Researcher: Which surface of the target does this nanobody cover? The target is a DUF5615 domain-containing protein from Cytophagales.

Target sequence: MKILLDENLHNKLKFRFPDHEVTTVRDMGWSGKRNGELMKLMIDYEFELLVTLDKGFDHQHNFNKYPIPVLVLKVKRSDYEYLLPLVSKIKAVLDSELSQGVTVILPD

Starting nanobody: QVQLVESGGGLVQPGGRLRLSCAASGFTFSDFDMQWYRQSPGTERELVAAIDTGGTPLDYGDSVKGRFTISRDNAKTTVYLEMNSLKPEDTATYYCSASWLPTAYWGRGTQVTVSS

Co-folded model of the target and the binder:
Amino acid sequence: MKILLDENLHNKLKFRFPDHEVTTVRDMGWSGKRNGELMKLMIDYEFELLVTLDKGFDHQHNFNKYPIPVLVLKVKRSDYEYLLPLVSKIKAVLDSELSQGVTVILPD
Amino acid sequence: QVQLVESGGGLVQPGGRLRLSCAASGFTFSDFDMQWYRQSPGTERELVAAIDTGGTPLDYGDSVKGRFTISRDNAKTTVYLEMNSLKPEDTATYYCSASWLPTAYWGRGTQVTVSS
Repeated sequence: MKILLDENLHNKLKFRFPDHEVTTVRDMGWSGKRNGELMKLMIDYEFELLVTLDKGFDHQHNFNKYPIPVLVLKVKRSDYEYLLPLVSKIKAVLDSELSQGVTVILPD
Repeated sequence: QVQLVESGGGLVQPGGRLRLSCAASGFTFSDFDMQWYRQSPGTERELVAAIDTGGTPLDYGDSVKGRFTISRDNAKTTVYLEMNSLKPEDTATYYCSASWLPTAYWGRGTQVTVSS
């Protein structure tokens, strides 16, 4: 699966999904792009999923219009140590069928 | 024609030491972050270590922190994994990987077996 990690995620997270083609907004040089611009770039570059912390993506009505699924990680802090426990949950979601729109992953 | 060739695997007793090497060719080695991954039968591949283009370690797997050290020599186009205090649970096929956006390249792997 070709996956884009949003700029608000720790860049090291990309190394935790070796069975997928994972890169980041920062590594693509797309930092600061608005959600509409980012989605157009993702379509053009054939990305299949966006992973983010952005609470702006909680507006599910807006994301029903986007052709690319969005996975939102709900954590209190964005530090790498708070993201690591979600890796197994993210992998489980990637093994299942993703629907269009927003899917939310919560910590335990 | 990208090639990553791992070597240095083998059979070692618990508590032992090994040094893995990954010789790289067919690309500009100094432009790529390098990684080691491992996989045991019946498990998913897991991150062992990652190193940036300048030779600074980026991350280690939780189970290997403090025991394994990643390094690289850009002049020799080689990445290394120093493995100390080896345990039976370190038994796996170890893979070298090079990643550049969004492409990843993989070696064929070298077997490490830790058994008494």

Modeller: It covers a helix bearing target Lys12, Phe15 and Arg16, the following loop with Pro18, and a strand carrying Glu21 and Thr23, with Met28 nearby. The binder's framework, CDR1 and CDR2 surround Phe15, while CDR3 reaches over the strand. Numbering is sequential along each chain, not by an antibody scheme. Every structure and binding outcome here is a computed prediction, not a measurement. Each mutant is compared with the template, the best design so far.

Researcher: Binder Asp59, in CDR2, forms a salt bridge with target Arg16, hydrogen-bonds to Tyr80 and rests against both Tyr80 and Lys12. Is it correct that changing aspartate 59 to glutamate outperforms the template?

Modeller: No, it is predicted to underperform. No reliable bound arrangement emerges. The charge is preserved, so the extra methylene probably pushes the carboxylate out of register with its partners.

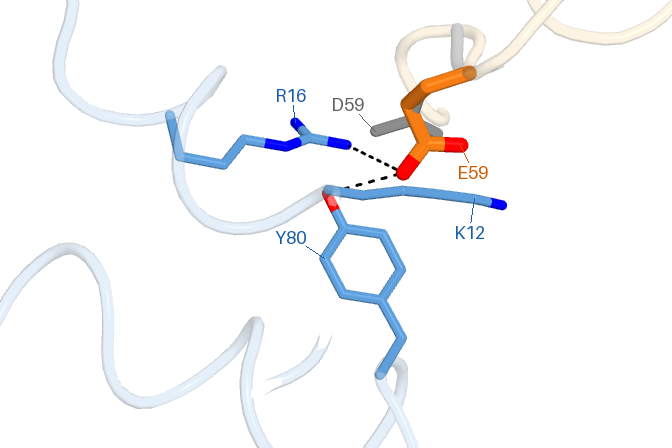
Aspartate 59 to glutamate, with the old side chain gray, the new one orange, and target Lys12, Arg16 and Tyr80 blue. The close-ups each come from a single predicted structure, whose polar contacts are dashed; the text counts only contacts that most of the models share.

Researcher: Binder Leu101, in CDR3, lies against target Asp27 and Met28. Will leucine 101 to methionine let the binder engage more strongly?

Modeller: No, about as strongly in the prediction, so the template stays. Methionine keeps the Met28 contact but loses Asp27, which suggests that touching Asp27 contributes little.

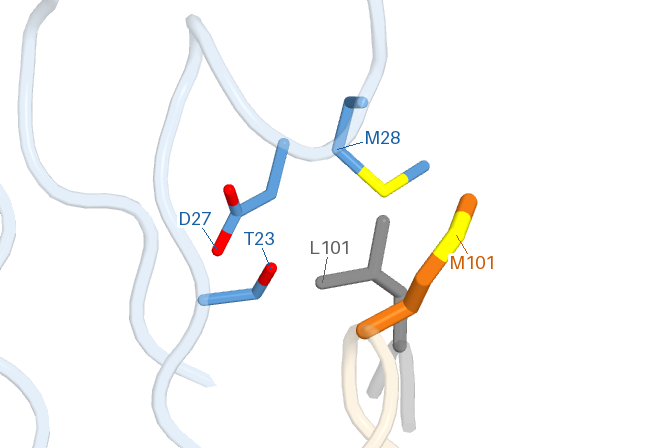
Leucine 101 to methionine, beside target Thr23, Asp27 and Met28.

Researcher: Binder Leu58, in CDR2, touches target Phe15, and its backbone hydrogen-bonds to Lys12. Would the leucine 58 to proline mutant bind less well?

Modeller: Yes, it is expected to bind far less well. Its placement on the target is uncertain. Proline lacks an amide hydrogen and restricts the backbone, so it may disrupt the hydrogen bond while also uncovering Phe15.

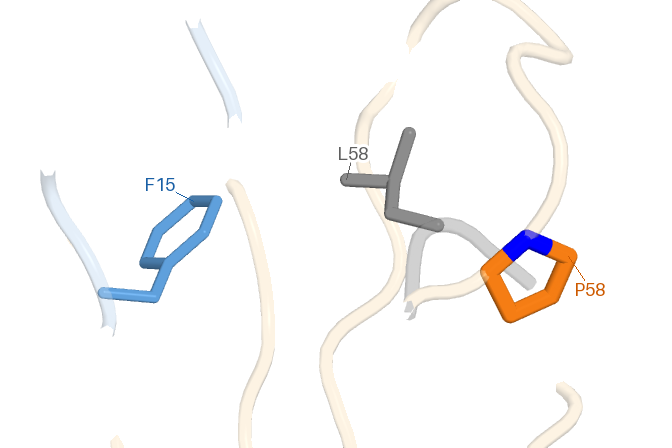
Leucine 58 to proline, beside target Phe15.

Researcher: Binder Ala50, in CDR2, also meets target Phe15. Where does alanine 50 to serine stand relative to the template?

Modeller: Far behind in predicted binding, with no dependable model of the complex. The methyl group probably fits snugly against the aromatic ring, where a hydroxyl would give up water without gaining a partner.

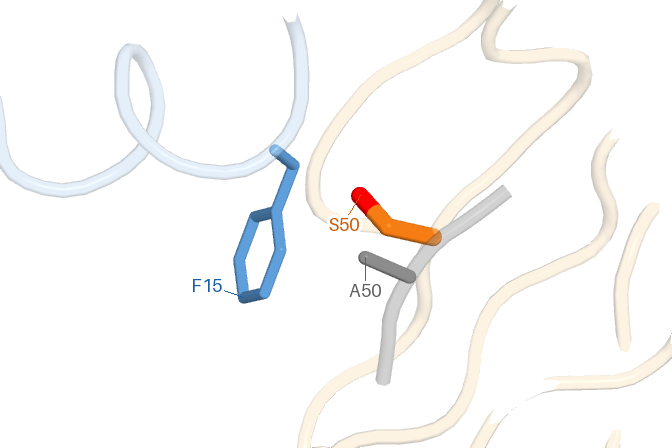
Alanine 50 to serine, beside target Phe15.

Researcher: Binder Thr103, in CDR3, has no lasting contact with the target. Tell me what threonine 103 to isoleucine does to affinity.

Modeller: It lowers the predicted affinity, and the binder's position becomes uncertain. Contacts don't explain this, though losing the hydroxyl might alter the loop's shape.

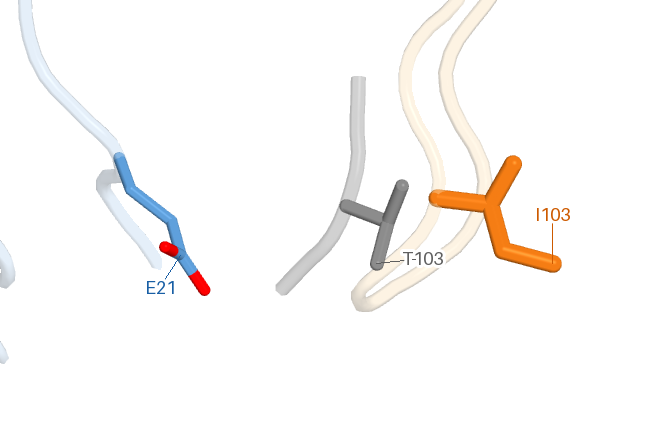
Threonine 103 to isoleucine, with target Glu21.

Researcher: Is complex formation favoured or disfavoured by aspartate 59 to tyrosine, which replaces the binder's partner for target Lys12, Arg16 and Tyr80?

Modeller: Strongly disfavoured, as computed. The mutant has no convincing docked position. Tyrosine cannot supply the negative charge for Arg16, and its ring is probably too bulky for the space.

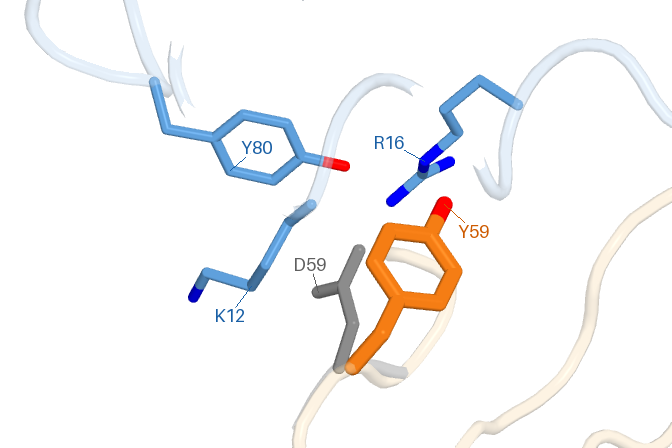
Aspartate 59 to tyrosine, laid onto the template's pose, with target Lys12, Arg16 and Tyr80.

Researcher: Aspartate 59 to threonine puts a compact polar residue beside those same target residues. Is it correct to say this mutant outperforms the template?

Modeller: No, it is predicted to underperform by a wide margin. Its contacts cannot be assigned reliably. A hydroxyl can hydrogen-bond, but apparently cannot replace the salt bridge to target Arg16.

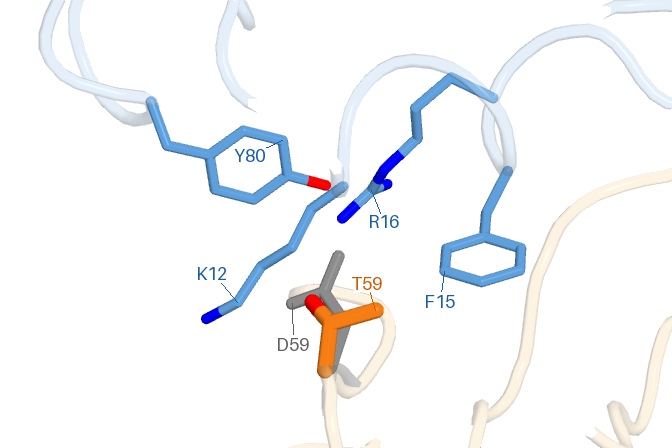
Aspartate 59 to threonine, with target Lys12, Phe15, Arg16 and Tyr80.

Researcher: Binder Trp100, in CDR3, makes no consistent target contact. Will tryptophan 100 to arginine strengthen engagement?

Modeller: No, modelled binding is weaker, and the bound arrangement is unresolved. No lost contact accounts for that. The indole may support CDR3 from within the binder, a job a flexible, charged side chain would do poorly.

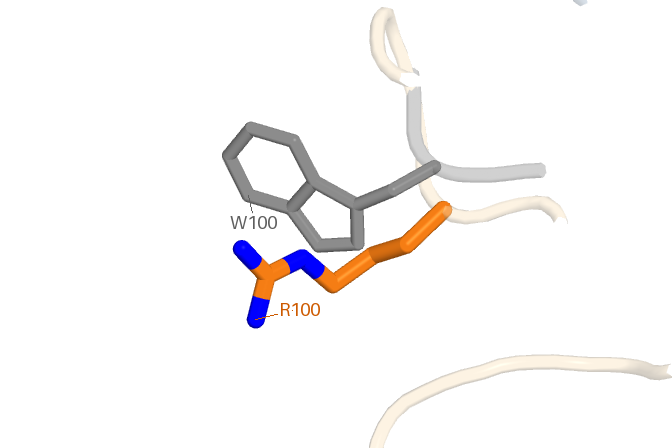
Tryptophan 100 to arginine, with no target residue close enough to draw.

Researcher: Leucine 101 to glycine removes the binder side chain that leans on target Asp27 and Met28. Would that mutant bind less well?

Modeller: No, it is predicted to bind better, and it becomes the template. Gly101 only grazes target Thr23 and Asp27. Binder Pro102 gains contact with Met28 and leaves Glu21, binder Asp33 reaches Phe15, and binder Asp59 loses its touch on Lys12. Glycine's small size and flexibility may let the loop settle differently.

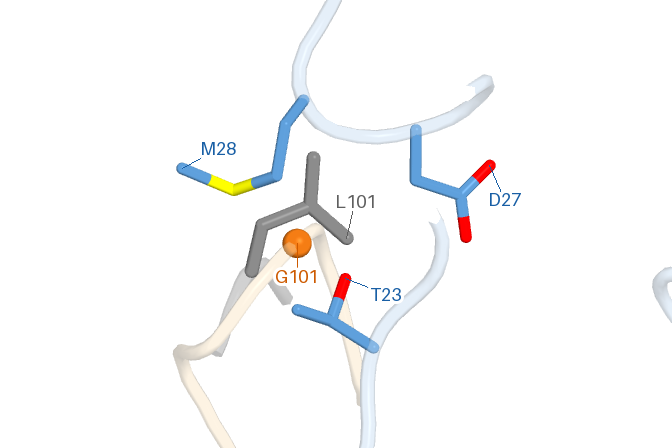
Leucine 101 to glycine, beside target Thr23, Asp27 and Met28.

Researcher: Binder Pro102, in CDR3, now rests on target Met28. Where does proline 102 to lysine stand against this template?

Modeller: Behind it in computed binding. Lysine loses Met28 and only brushes target Thr23. A charged side chain probably suits this partly nonpolar spot poorly, particularly with target Lys2 nearby.

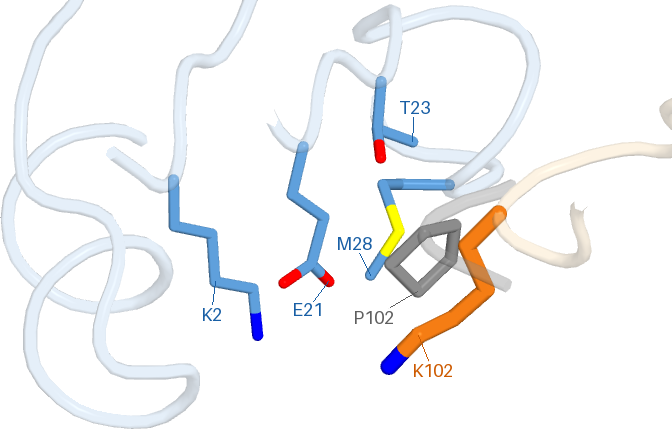
Proline 102 to lysine, with target Lys2, Glu21, Thr23 and Met28.

Researcher: Tell me what proline 102 to leucine, at that same contact with target Met28, does to affinity.

Modeller: It raises the predicted affinity, so Leu102 joins Gly101 in the template. Leucine keeps Met28 and adds target Lys2, Glu21, Thr23 and Phe47. Its branched hydrocarbon seems to fill a patch formed by Met28, Phe47 and the nonpolar parts of their polar neighbours.

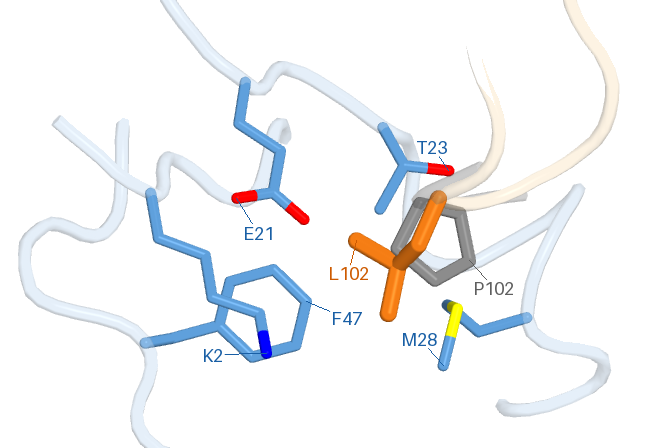
Proline 102 to leucine, with target Lys2, Glu21, Thr23, Met28 and Phe47.

Researcher: Binder Thr103 still has no regular partner on the target. Is complex formation favoured or disfavoured by threonine 103 to histidine?

Modeller: Neither, as predicted, and the template keeps threonine. Histidine also makes no lasting contact. Since isoleucine fared worse, this position may prefer polar residues, although that comparison involves an earlier template.

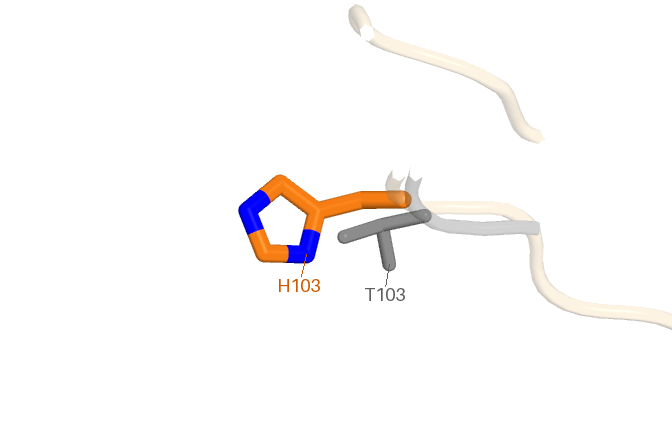
Threonine 103 to histidine, with no target residue close enough to draw.

Researcher: Binder Asp59 pairs with target Arg16, hydrogen-bonds to Tyr80 and, in this template, touches Lys12. Is it correct that aspartate 59 to serine outperforms the template?

Modeller: No, its predicted binding falls far short, with no trustworthy placement. Serine is too small for crowding to be a likely cause. Together with glutamate, tyrosine and threonine, it suggests that the site needs both a negative charge and aspartate's reach.

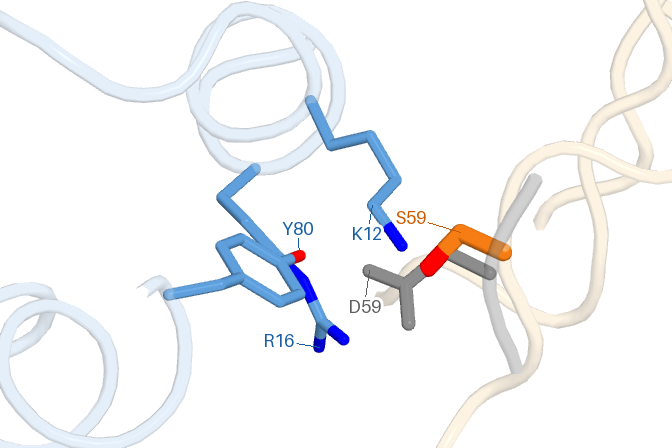
Aspartate 59 to serine, with target Lys12, Arg16 and Tyr80.

Researcher: Binder Ala104, in CDR3, has no persistent target contact. Will alanine 104 to phenylalanine let the binder engage more strongly?

Modeller: Yes, more strongly in the prediction, and the mutation is carried forward with Gly101 and Leu102. The ring lies against target Glu21. It probably covers the glutamate's methylene groups, spanning a gap that alanine is too short to cross.

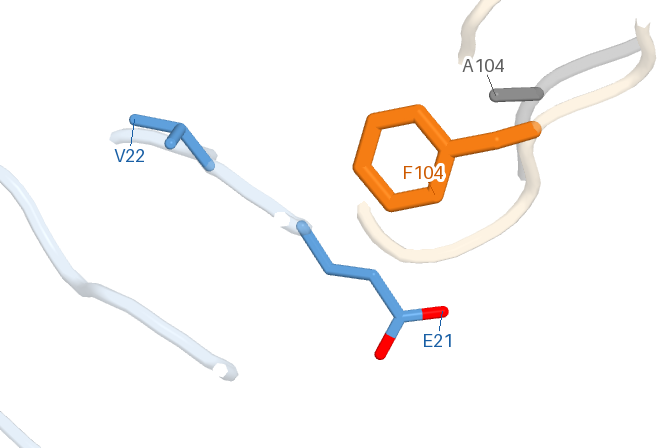
Alanine 104 to phenylalanine, with target Glu21 and Val22.

Researcher: Binder Leu102 now sits against target Lys2, Thr23, Met28 and Phe47. Would changing leucine 102 to proline again make it bind less well?

Modeller: Yes, far less well, as modelled. Proline holds Thr23 and Met28 but misses Lys2 and Phe47. Binder Phe104 shifts from target Glu21 to Phe15, and binder Asp33 loses both Phe15 and the salt bridge it makes with target Lys14 in the template. Leucine thus seems to help position the binder beyond its own patch.

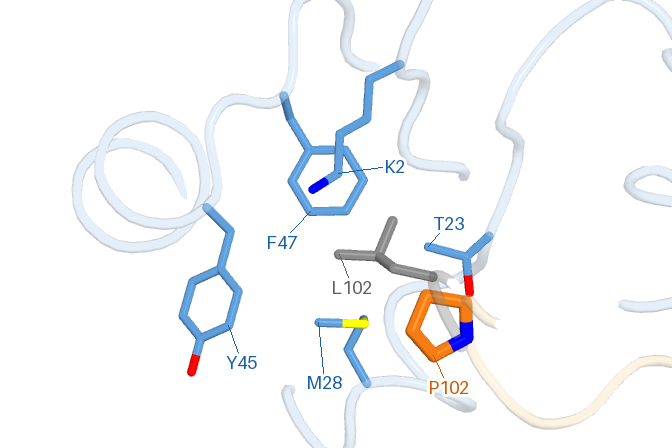
Leucine 102 to proline, with target Lys2, Thr23, Met28, Tyr45 and Phe47.

Researcher: Alanine 50 to asparagine replaces the binder's methyl against target Phe15 with an amide-bearing side chain. Where does that mutant stand?

Modeller: Far behind the template in predicted binding. Asparagine hardly meets Phe15. Binder Ser99 and Phe104 pick up that ring, and binder Arg45 gains a backbone hydrogen bond with target Asp19. However, binder Asp33 loses target Lys14 and Phe15, and binder Glu44 loses its salt bridge to target Lys91. As with serine, a larger, polar group probably fits badly here.

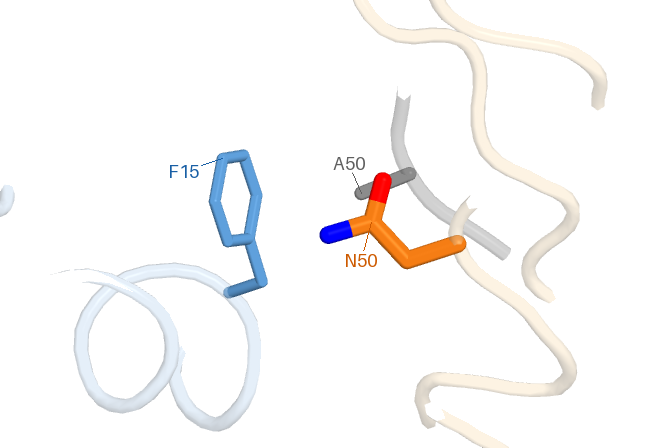
Alanine 50 to asparagine, beside target Phe15.

Researcher: In this template, the backbone of binder Gly101 hydrogen-bonds to target Thr23. What does glycine 101 to serine do to affinity?

Modeller: It leaves predicted affinity about unchanged, so glycine stays. Serine keeps the same backbone bond. With leucine and methionine level earlier, and glycine ahead of leucine, smallness seems to matter more than glycine's particular flexibility.

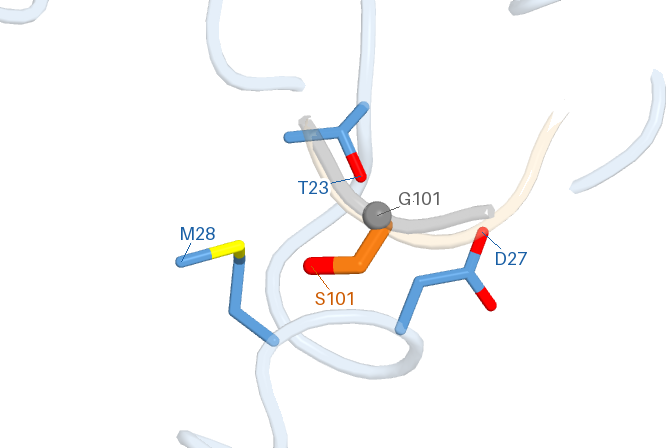
Glycine 101 to serine, with target Thr23, Asp27 and Met28.

Researcher: Binder Phe104 rests on target Glu21. Is complex formation favoured or disfavoured by phenylalanine 104 to proline?

Modeller: Strongly disfavoured in the prediction. Proline has no sustained target contact, and binder Asp33 loses its salt bridge to target Lys14. Besides removing the aromatic ring, proline may force an awkward bend in CDR3.

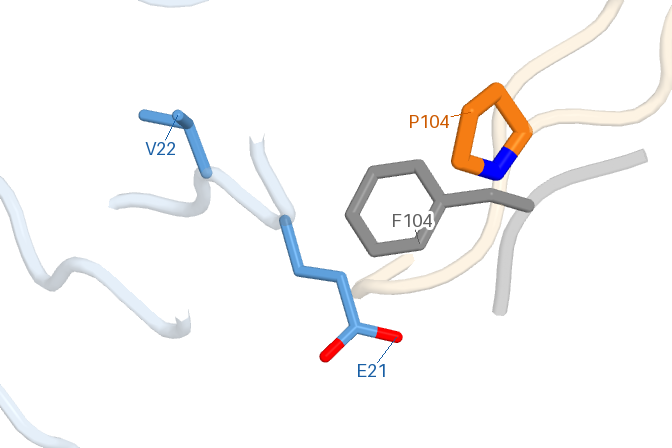
Phenylalanine 104 to proline, with target Glu21 and Val22.

Researcher: Which design is best overall?

Modeller: The one combining leucine 101 to glycine, proline 102 to leucine and alanine 104 to phenylalanine. It is predicted to bind far better than the starting nanobody, and its interface is modelled with confidence.

Final sequence: QVQLVESGGGLVQPGGRLRLSCAASGFTFSDFDMQWYRQSPGTERELVAAIDTGGTPLDYGDSVKGRFTISRDNAKTTVYLEMNSLKPEDTATYYCSASWGLTFYWGRGTQVTVSS

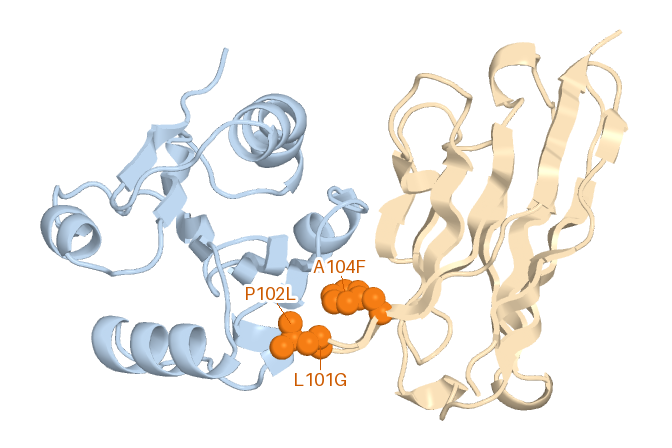
The whole final complex, with the target pale blue, the binder pale orange, and side chains that differ from the start as orange spheres.

Researcher: What does this target want from a binder?

Modeller: The predictions favour close enclosure of target Phe15 by binder Asp33, Gln35, Leu47, Ala50 and Leu58, with position 50 tiny and nonpolar. Binder Tyr37 hydrogen-bonds to the Phe15 backbone and joins Arg45 and Trp106 around target Pro18. The backbones of binder Leu58 and Tyr60 bond to target Lys12 and Arg16 respectively.

They also favour aspartate at binder position 59, facing target Arg16 and Tyr80. Binder Asp33 and Glu44 add salt bridges to target Lys14 and Lys91, though no mutation tests those directly. In CDR3, the preference is for a small residue at 101 whose backbone reaches target Thr23, a hydrophobic leucine at 102 against Met28 and Phe47, and an aromatic ring at 104 over Glu21.

The predictions argue against polar groups at 50, replacing Asp59, lysine at 102, and proline at 58, 102 or 104. They also disfavour arginine at 100 and isoleucine at 103, so a position without a target contact is not necessarily free to change.